Substitutions in a nanobody designed against UPF0235 protein KGY41_05715

The target was UPF0235 protein KGY41_05715 from Desulfovermiculus: MYKADQCIQPQSQGCQIRIWVQPGAKKTELAGLYQGCIKVRLKAPPVDNKANRELVAFLAHTLGLKPRHIRLTSGQNSRKKIFHIQMDAQPDVSSLRRALCP

The starting nanobody, numbered sequentially along its chain, was: QVQLQESGGGLVQAGGSLRLSCAASGRTDRIVLVGWFRQAPGKEREFVAAIHTIFGSTNYADSVKGRFTISRDNAKNTVYLQMNSLKPEDTAVYYCAARSYDSPRPEFDYWGQGTQVTVSS

Modelled complex:
Amino acid sequence: MYKADQCIQPQSQGCQIRIWVQPGAKKTELAGLYQGCIKVRLKAPPVDNKANRELVAFLAHTLGLKPRHIRLTSGQNSRKKIFHIQMDAQPDVSSLRRALCP
Amino acid sequence: QVQLQESGGGLVQAGGSLRLSCAASGRTDRIVLVGWFRQAPGKEREFVAAIHTIFGSTNYADSVKGRFTISRDNAKNTVYLQMNSLKPEDTAVYYCAARSYDSPRPEFDYWGQGTQVTVSS
């Protein structure tokens, strides 16, 4: 069983987060943990740039960040996606976990 | 479910300094942004500064950059606004505001009652 902090890897300039996408949802929302990833239900299939932009917008809204701070680094056409959150400092990991795994 | 209480306002001469505090209580674990706004008589409320609770990043209105500093004490759930080189134009009621990460909108959800800052010549 994976913990939220295994989905979050602090870096000197922000962090990486691992997302598992459950497609075909009525609305985009956080859905807990799945296989070492933060699970997100997504309206669109996880396989095109529109879906990836929807996910970036959702994460930015959830975290109170600008979309430009969030970049997909892996999994453009995959359910398992890795994002980099670019910031001047590492996150408070406990607070980030609470925001992404409420 | 979040309560915000401002303090530290008062009367100060131009060129002086004040430090405002915003103490948060209740479900503070869900707050992602804390900010300061101000409203002078006859004017619209305007953004002053904000701090991100997860990353610590800050944003400032152009009119206060270099003079005001927002900071946070994680242990006390308190956000501060250090106001230096104060000008009469900074006279306003200052409001603390907070946004939770489960808010349906990008706006701030919770607001304090405000604290008066008056800067005399």
């Amino acid at each position: 069983m994976y913990k939220a902090d295994q989905c979050i890897q602090p870096q000197s300039q922000g962090c990486q987060i691992r997302i598992w996408v459950q497609p075909g949802a009525k609305k985009t929302e956080l859905a807990g943990l799945y296989q070492g990833c933060i699970k997100v239900r997504l309206k669109a299939p996880p396989v095109d740039n529109k879906a990836n932009r929807e996910l970036v917008a959702f994460l930015a809204h959830t975290l109170g960040l600008k979309p430009r701070h969030i970049r997909l680094t892996s999994g453009q056409n995959s359910r398992k996606k890795i994002f980099h959150i670019q910031m001047d400092a590492q996150p408070d990991v406990s607070s980030l976990r609470r925001a992404l795994c409420p | 479910q979040v309560q915000l209480q401002e303090s530290g306002g008062g009367l100060v001469q131009a060129g002086g300094s004040l430090r405002l505090s915003c103490a948060a209580s209740g479900r503070t674990d869900r707050i992602v942004l804390v900010g300061w706004f101000r409203q002078a008589p006859g004017k619209e409320r305007e953004f002053v500064a904000a701090i991100h609770t997860i990353f610590g990043s800050t944003n400032y209105a152009d009119s206060v950059k270099g003079r005001f500093t927002i900071s946070r004490d994680n242990a006390k759930n308190t956000v501060y606004l250090q106001m230096n080189s104060l000008k009469p134009e900074d006279t306003a009621v200052y409001y603390c505001a907070a946004r939770s990460y489960d808010s349906p909108r990008p706006e701030f959800d919770y607001w304090g009652q405000g604290t008066q800052v008056t800067v005399s010549s």

All structures and binding effects described here came from computation, not experiment.

The first mutant had phenylalanine in place of Asp29, isoleucine in place of Val34 and serine in place of Gly56. It was a better predicted binder and became the baseline. In CDR1, Asp29 had only grazed target Arg98, whereas the phenylalanine rested against it, plausibly because a flat ring suits arginine's long side chain. Positions 34 and 56 made no lasting contact, although their contribution could not be excluded.

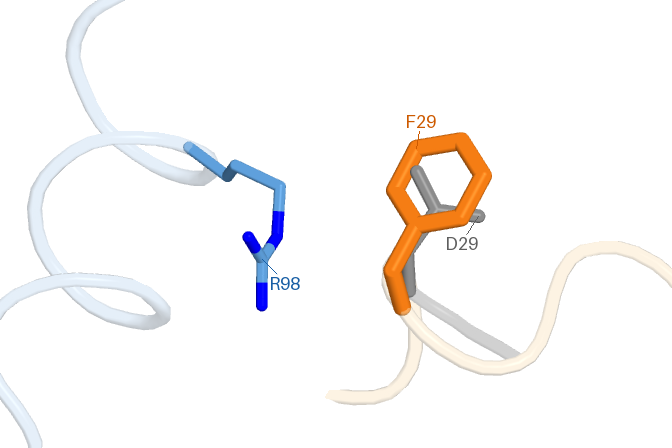
Phenylalanine in place of Asp29 beside target Arg98, with the old side chain gray, the new one orange and the target blue. Only one of the repeated predictions is pictured each time, with dashes for its possible hydrogen bonds; the text goes by what most predictions agree on, which may be fewer bonds.

With leucine in place of Ile54 and threonine in place of Pro106, predicted affinity decreased sharply. In CDR2, the leucine kept the backbone hydrogen bond to target Asp92 and the contacts with helical Ser95 and Leu96, but lost target Pro91. Its different branching may have fitted less well, though the substitution at the marginal position 106 could also have cost something.

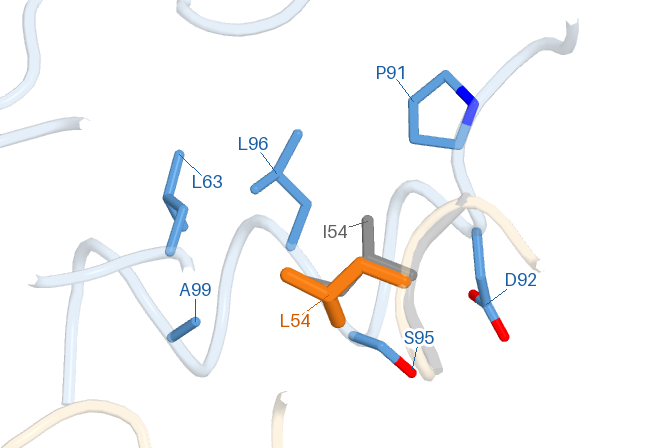
Leucine in place of Ile54, with target Pro91, Asp92, Ser95 and Leu96.

Threonine in place of Phe55, together with isoleucine in place of Tyr101, scored far below the baseline. No reliable binding arrangement emerged. Phe55 had occupied a hydrophobic patch formed by target Cys15, Leu65, Ile85, Met87 and Pro91, while Tyr101 in CDR3 had lain against target Arg98, Ala99 and Pro102 and hydrogen bonded to the Arg98 backbone. The smaller side chains probably could not cover these surfaces.

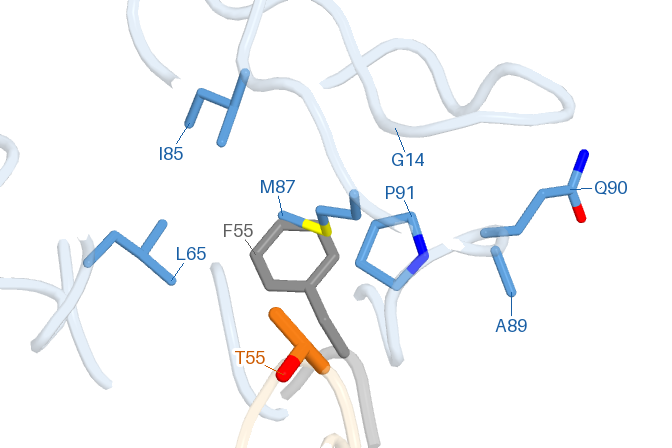
Threonine in place of Phe55, with target Leu65, Ile85, Met87 and Pro91.

A mutant with tyrosine in place of Thr53 and asparagine in place of Arg105 ranked worse. Position 53 lost a faint contact with target Asp92, and position 105 still just brushed target His61. These small differences did not explain the result.

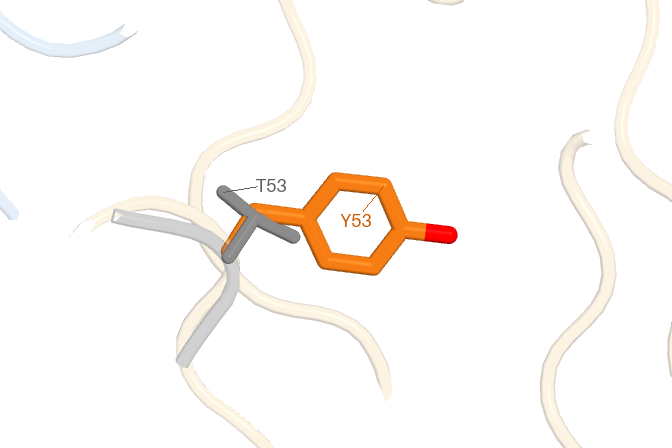
Tyrosine in place of Thr53, with no target residue near enough to draw.

Glutamate in place of Phe55, with tyrosine in place of both Arg99 and Pro104, gave a much poorer predicted binder. The complex could not be modelled with confidence. A charge was presumably unwelcome in the target's hydrophobic patch, and the mutant also gave up the CDR3 arginine that had hydrogen bonded to both the backbone and side chain of target His61.

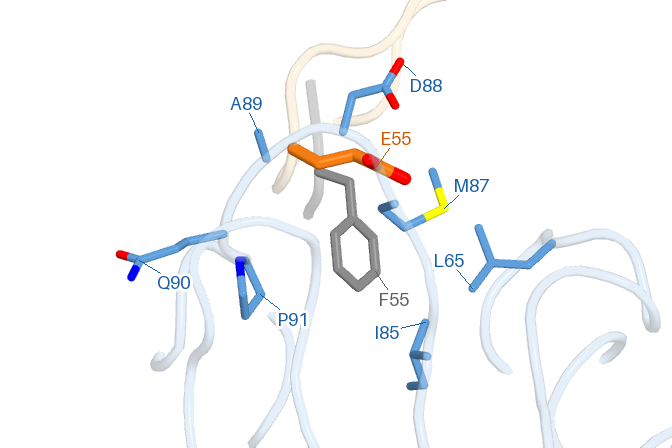
Glutamate in place of Phe55, laid onto the baseline's pose, with target Leu65, Ile85, Met87 and Pro91.

With asparagine in place of His52 and tyrosine in place of Phe108, predicted affinity increased, and both substitutions entered the baseline. His52 had hydrogen bonded to the backbone of target Leu63 and touched Leu65. The asparagine bonded to the backbones of both Leu63 and Gly64, and nanobody Leu33 now met Gly64. A compact amide seemed to suit this exposed backbone at the end of a helix, although Tyr108, without steady target contact, may have helped indirectly.

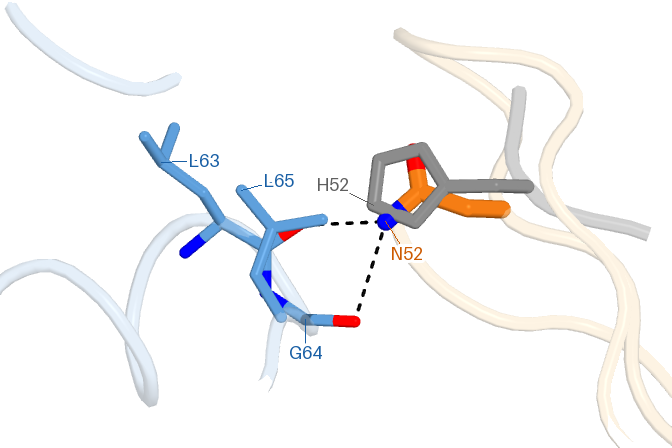
Asparagine in place of His52, with target Leu63, Gly64 and Leu65.

The combination of glutamine in place of Leu33 and aspartate in place of Thr53 ranked far worse. The glutamine retained little of the leucine's contact with target Gly64, and the aspartate skirted target Asp92 and Ser95. Weaker nonpolar contact and repulsion between the aspartates were both plausible causes.

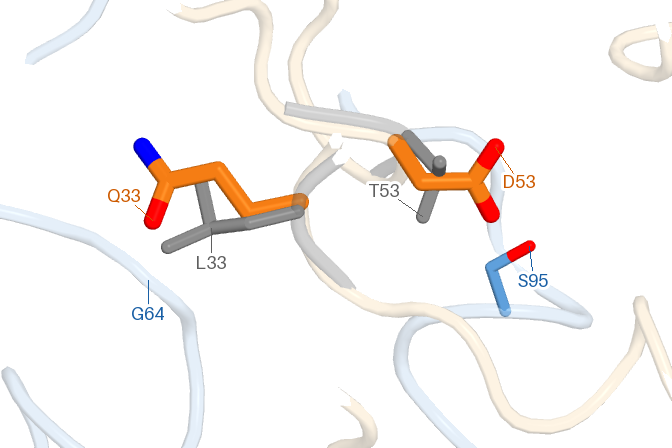
Glutamine in place of Leu33 and aspartate in place of Thr53, with target Gly64 and Ser95.

Methionine in place of Phe29 and isoleucine in place of Pro104 left predicted affinity essentially unchanged, and the baseline was retained. Methionine also lay against target Arg98, suggesting that a sizeable nonpolar group could serve without being aromatic. Position 104 remained at the fringe of target His61.

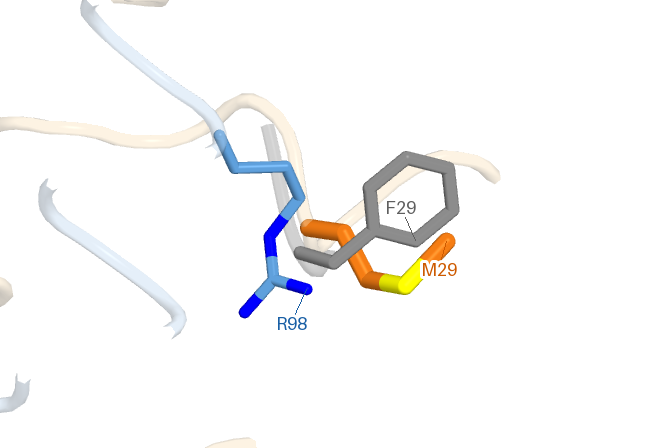
Methionine in place of Phe29, beside target Arg98.

Leucine in place of Phe55, paired with threonine in place of Ser103, scored well below the baseline. Its placement on the target was uncertain. Leucine preserved hydrophobicity, so the patch may have required the breadth of a ring. However, the branched threonine could equally have disturbed the backbone hydrogen bond between nanobody position 103 and target His61.

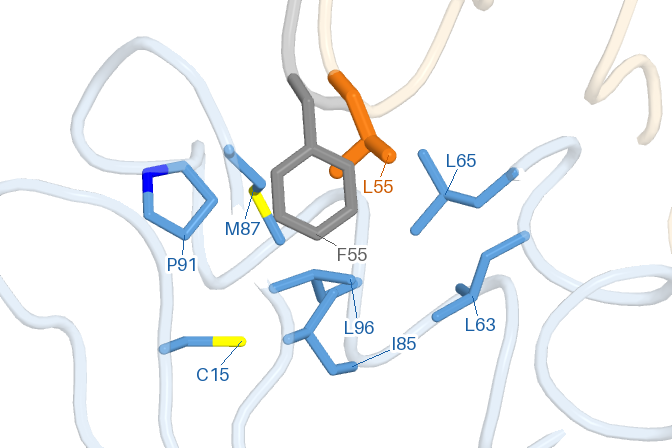
Leucine in place of Phe55, with target Cys15, Leu65, Ile85, Met87 and Pro91.

The next mutant carried tyrosine in place of Val32, proline in place of Ile54 and threonine in place of Ser57. Predicted affinity decreased greatly, and no dependable complex was obtained. Proline lacks an amide hydrogen and constrains the backbone, which may have disrupted the bond to target Asp92. Tyrosine also added bulk where Val32 had met target Leu63, while Ser57 had scarcely reached target Met87.

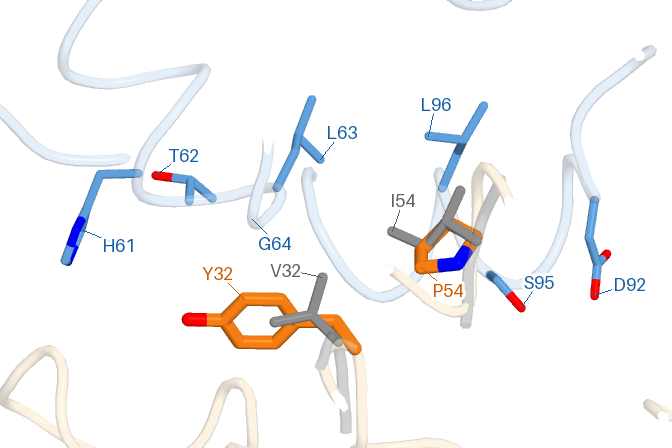
Proline in place of Ile54 and tyrosine in place of Val32, with target Leu63, Gly64, Asp92 and Leu96.

Alanine in place of Leu33 and phenylalanine in place of Tyr101 produced a poorer predicted binder. The alanine no longer reached target Gly64, and the phenylalanine kept target Ala99 and Pro102 but lost Arg98. As with glutamine earlier, losing the leucine's nonpolar surface may have mattered, but so might the missing tyrosine hydroxyl.

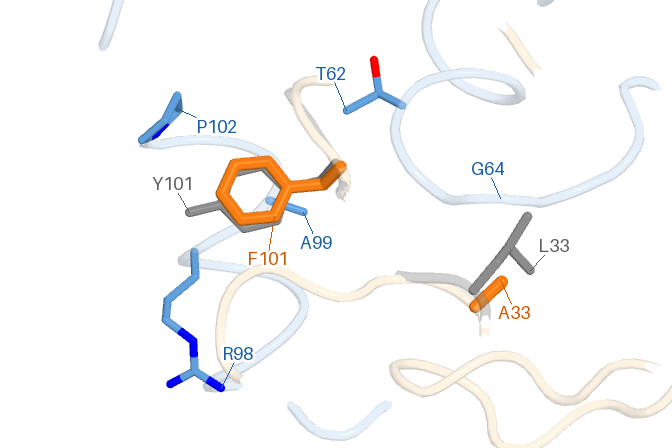
Phenylalanine in place of Tyr101 and alanine in place of Leu33, with target Gly64, Arg98, Ala99 and Pro102.

With leucine in place of Val32 and threonine in place of Arg99, the nanobody ranked worse. Leucine maintained contact with target Leu63, but the short threonine lost the arginine's hydrogen bonds to target His61, and the bond from nanobody Ser103 disappeared too. A new backbone bond from nanobody Phe29 to target Arg98 apparently did not compensate.

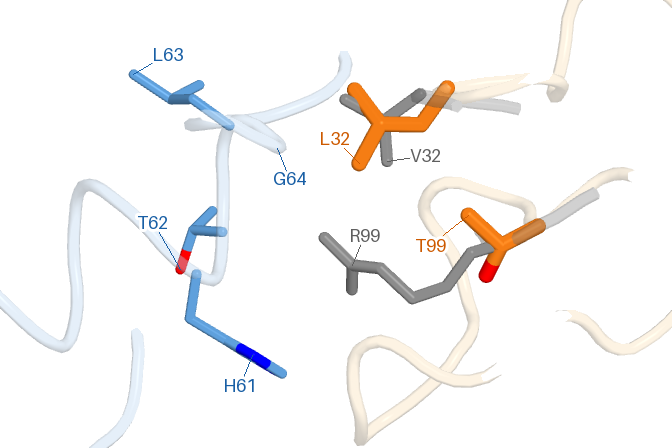
Leucine in place of Val32 and threonine in place of Arg99, with target His61, Thr62, Leu63 and Gly64.

Threonine in place of Arg105 and glutamate in place of Asp109 scored above the baseline, and both were carried forward. Position 105 still only grazed target His61, and position 109 had no persistent target contact. The contacts therefore offered no explanation, although an effect on the shape of CDR3 was conceivable.

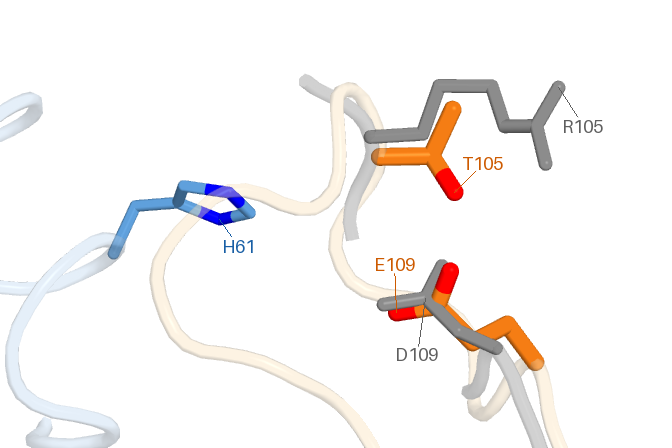
Threonine in place of Arg105 and glutamate in place of Asp109, with target His61.

A mutant bearing alanine in place of Val32 and aspartate in place of Phe55 was a far poorer predicted binder. It had no well-defined position on the target. Alanine offered less surface to target Leu63 and Gly64, and aspartate substituted a small, charged group for the ring that had covered the hydrophobic patch, probably the larger disturbance.

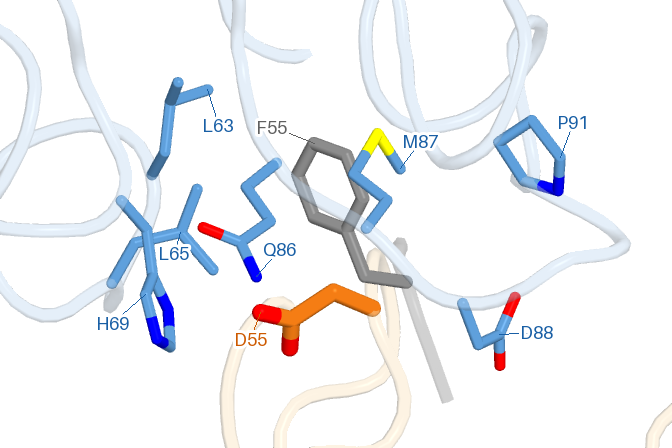
Aspartate in place of Phe55, with target Leu63, Leu65, Met87 and Pro91.

When valine took the place of both Ile54 and Pro104, predicted affinity decreased. Val54 preserved the backbone bond to target Asp92 and the contacts with Ser95 and Leu96, and position 104 stayed peripheral. The contacts gave no clear cause, though the shorter side chain at 54 may have filled its space less completely.

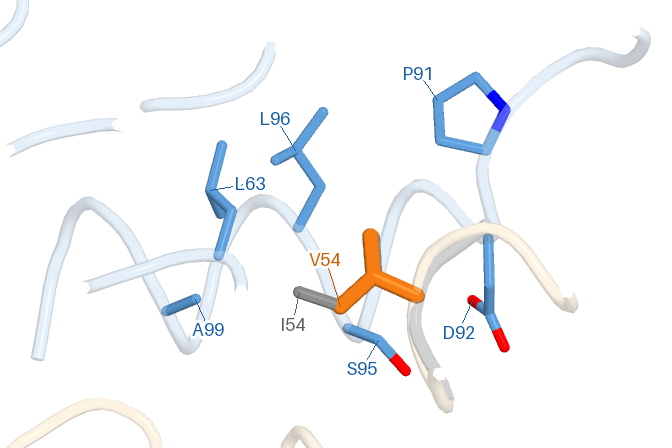
Valine in place of Ile54, with target Pro91, Asp92, Ser95 and Leu96.

Tyrosine in place of Val32, glutamate in place of Asn59 and tryptophan in place of Pro104 together ranked much worse. New contacts did form: Tyr32 reached target Thr62, Glu59 made a salt bridge with target Lys66, and Trp104 met target Leu30 and Pro102. However, nanobody Leu33, Phe55 and Ser103 lost their contacts with target Gly64, Cys15 and His61, respectively. The bulky rings may have displaced the nanobody from its closer fit.

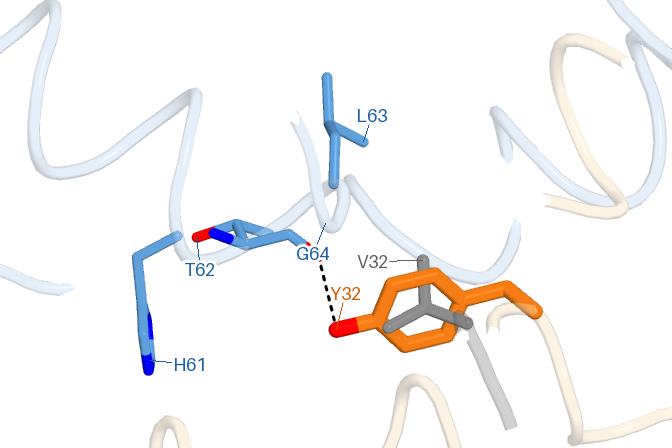
Tyrosine in place of Val32, with target His61, Thr62, Leu63 and Gly64.

The best design overall combined Phe29, Ile34, Asn52, Ser56, Thr105, Tyr108 and Glu109. It ranked far better than the starting nanobody and had a confidently predicted interface.

Its sequence was: QVQLQESGGGLVQAGGSLRLSCAASGRTFRIVLIGWFRQAPGKEREFVAAINTIFSSTNYADSVKGRFTISRDNAKNTVYLQMNSLKPEDTAVYYCAARSYDSPTPEYEYWGQGTQVTVSS

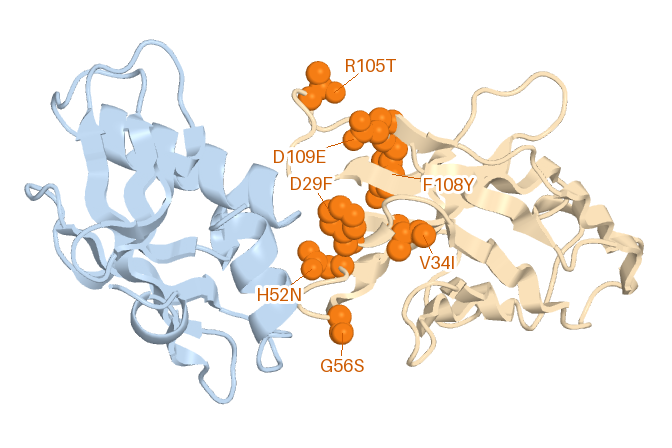
The final complex, with the target pale blue, the nanobody pale orange and the substituted side chains as orange spheres.

Because substitutions were always combined, the preferences at individual positions remained inferences. The predictions favored phenylalanine at nanobody position 55, covering the target's hydrophobic patch, and isoleucine at 54, against target Ser95 and Leu96 with its backbone bonded to Asp92. Around target Leu63 and Gly64, they favored valine at 32, leucine at 33 and a hydrogen-bonding asparagine at 52. Target His61 was best served by nanobody Arg99 and Ser103, target Ala99 and Pro102 by nanobody Tyr101, and target Arg98 by phenylalanine or methionine at 29. The predictions argued against smaller or charged side chains at 55, reshaping position 54, shortening Leu33 or Arg99, and adding large rings at 32 or 104, even where these brought new contacts.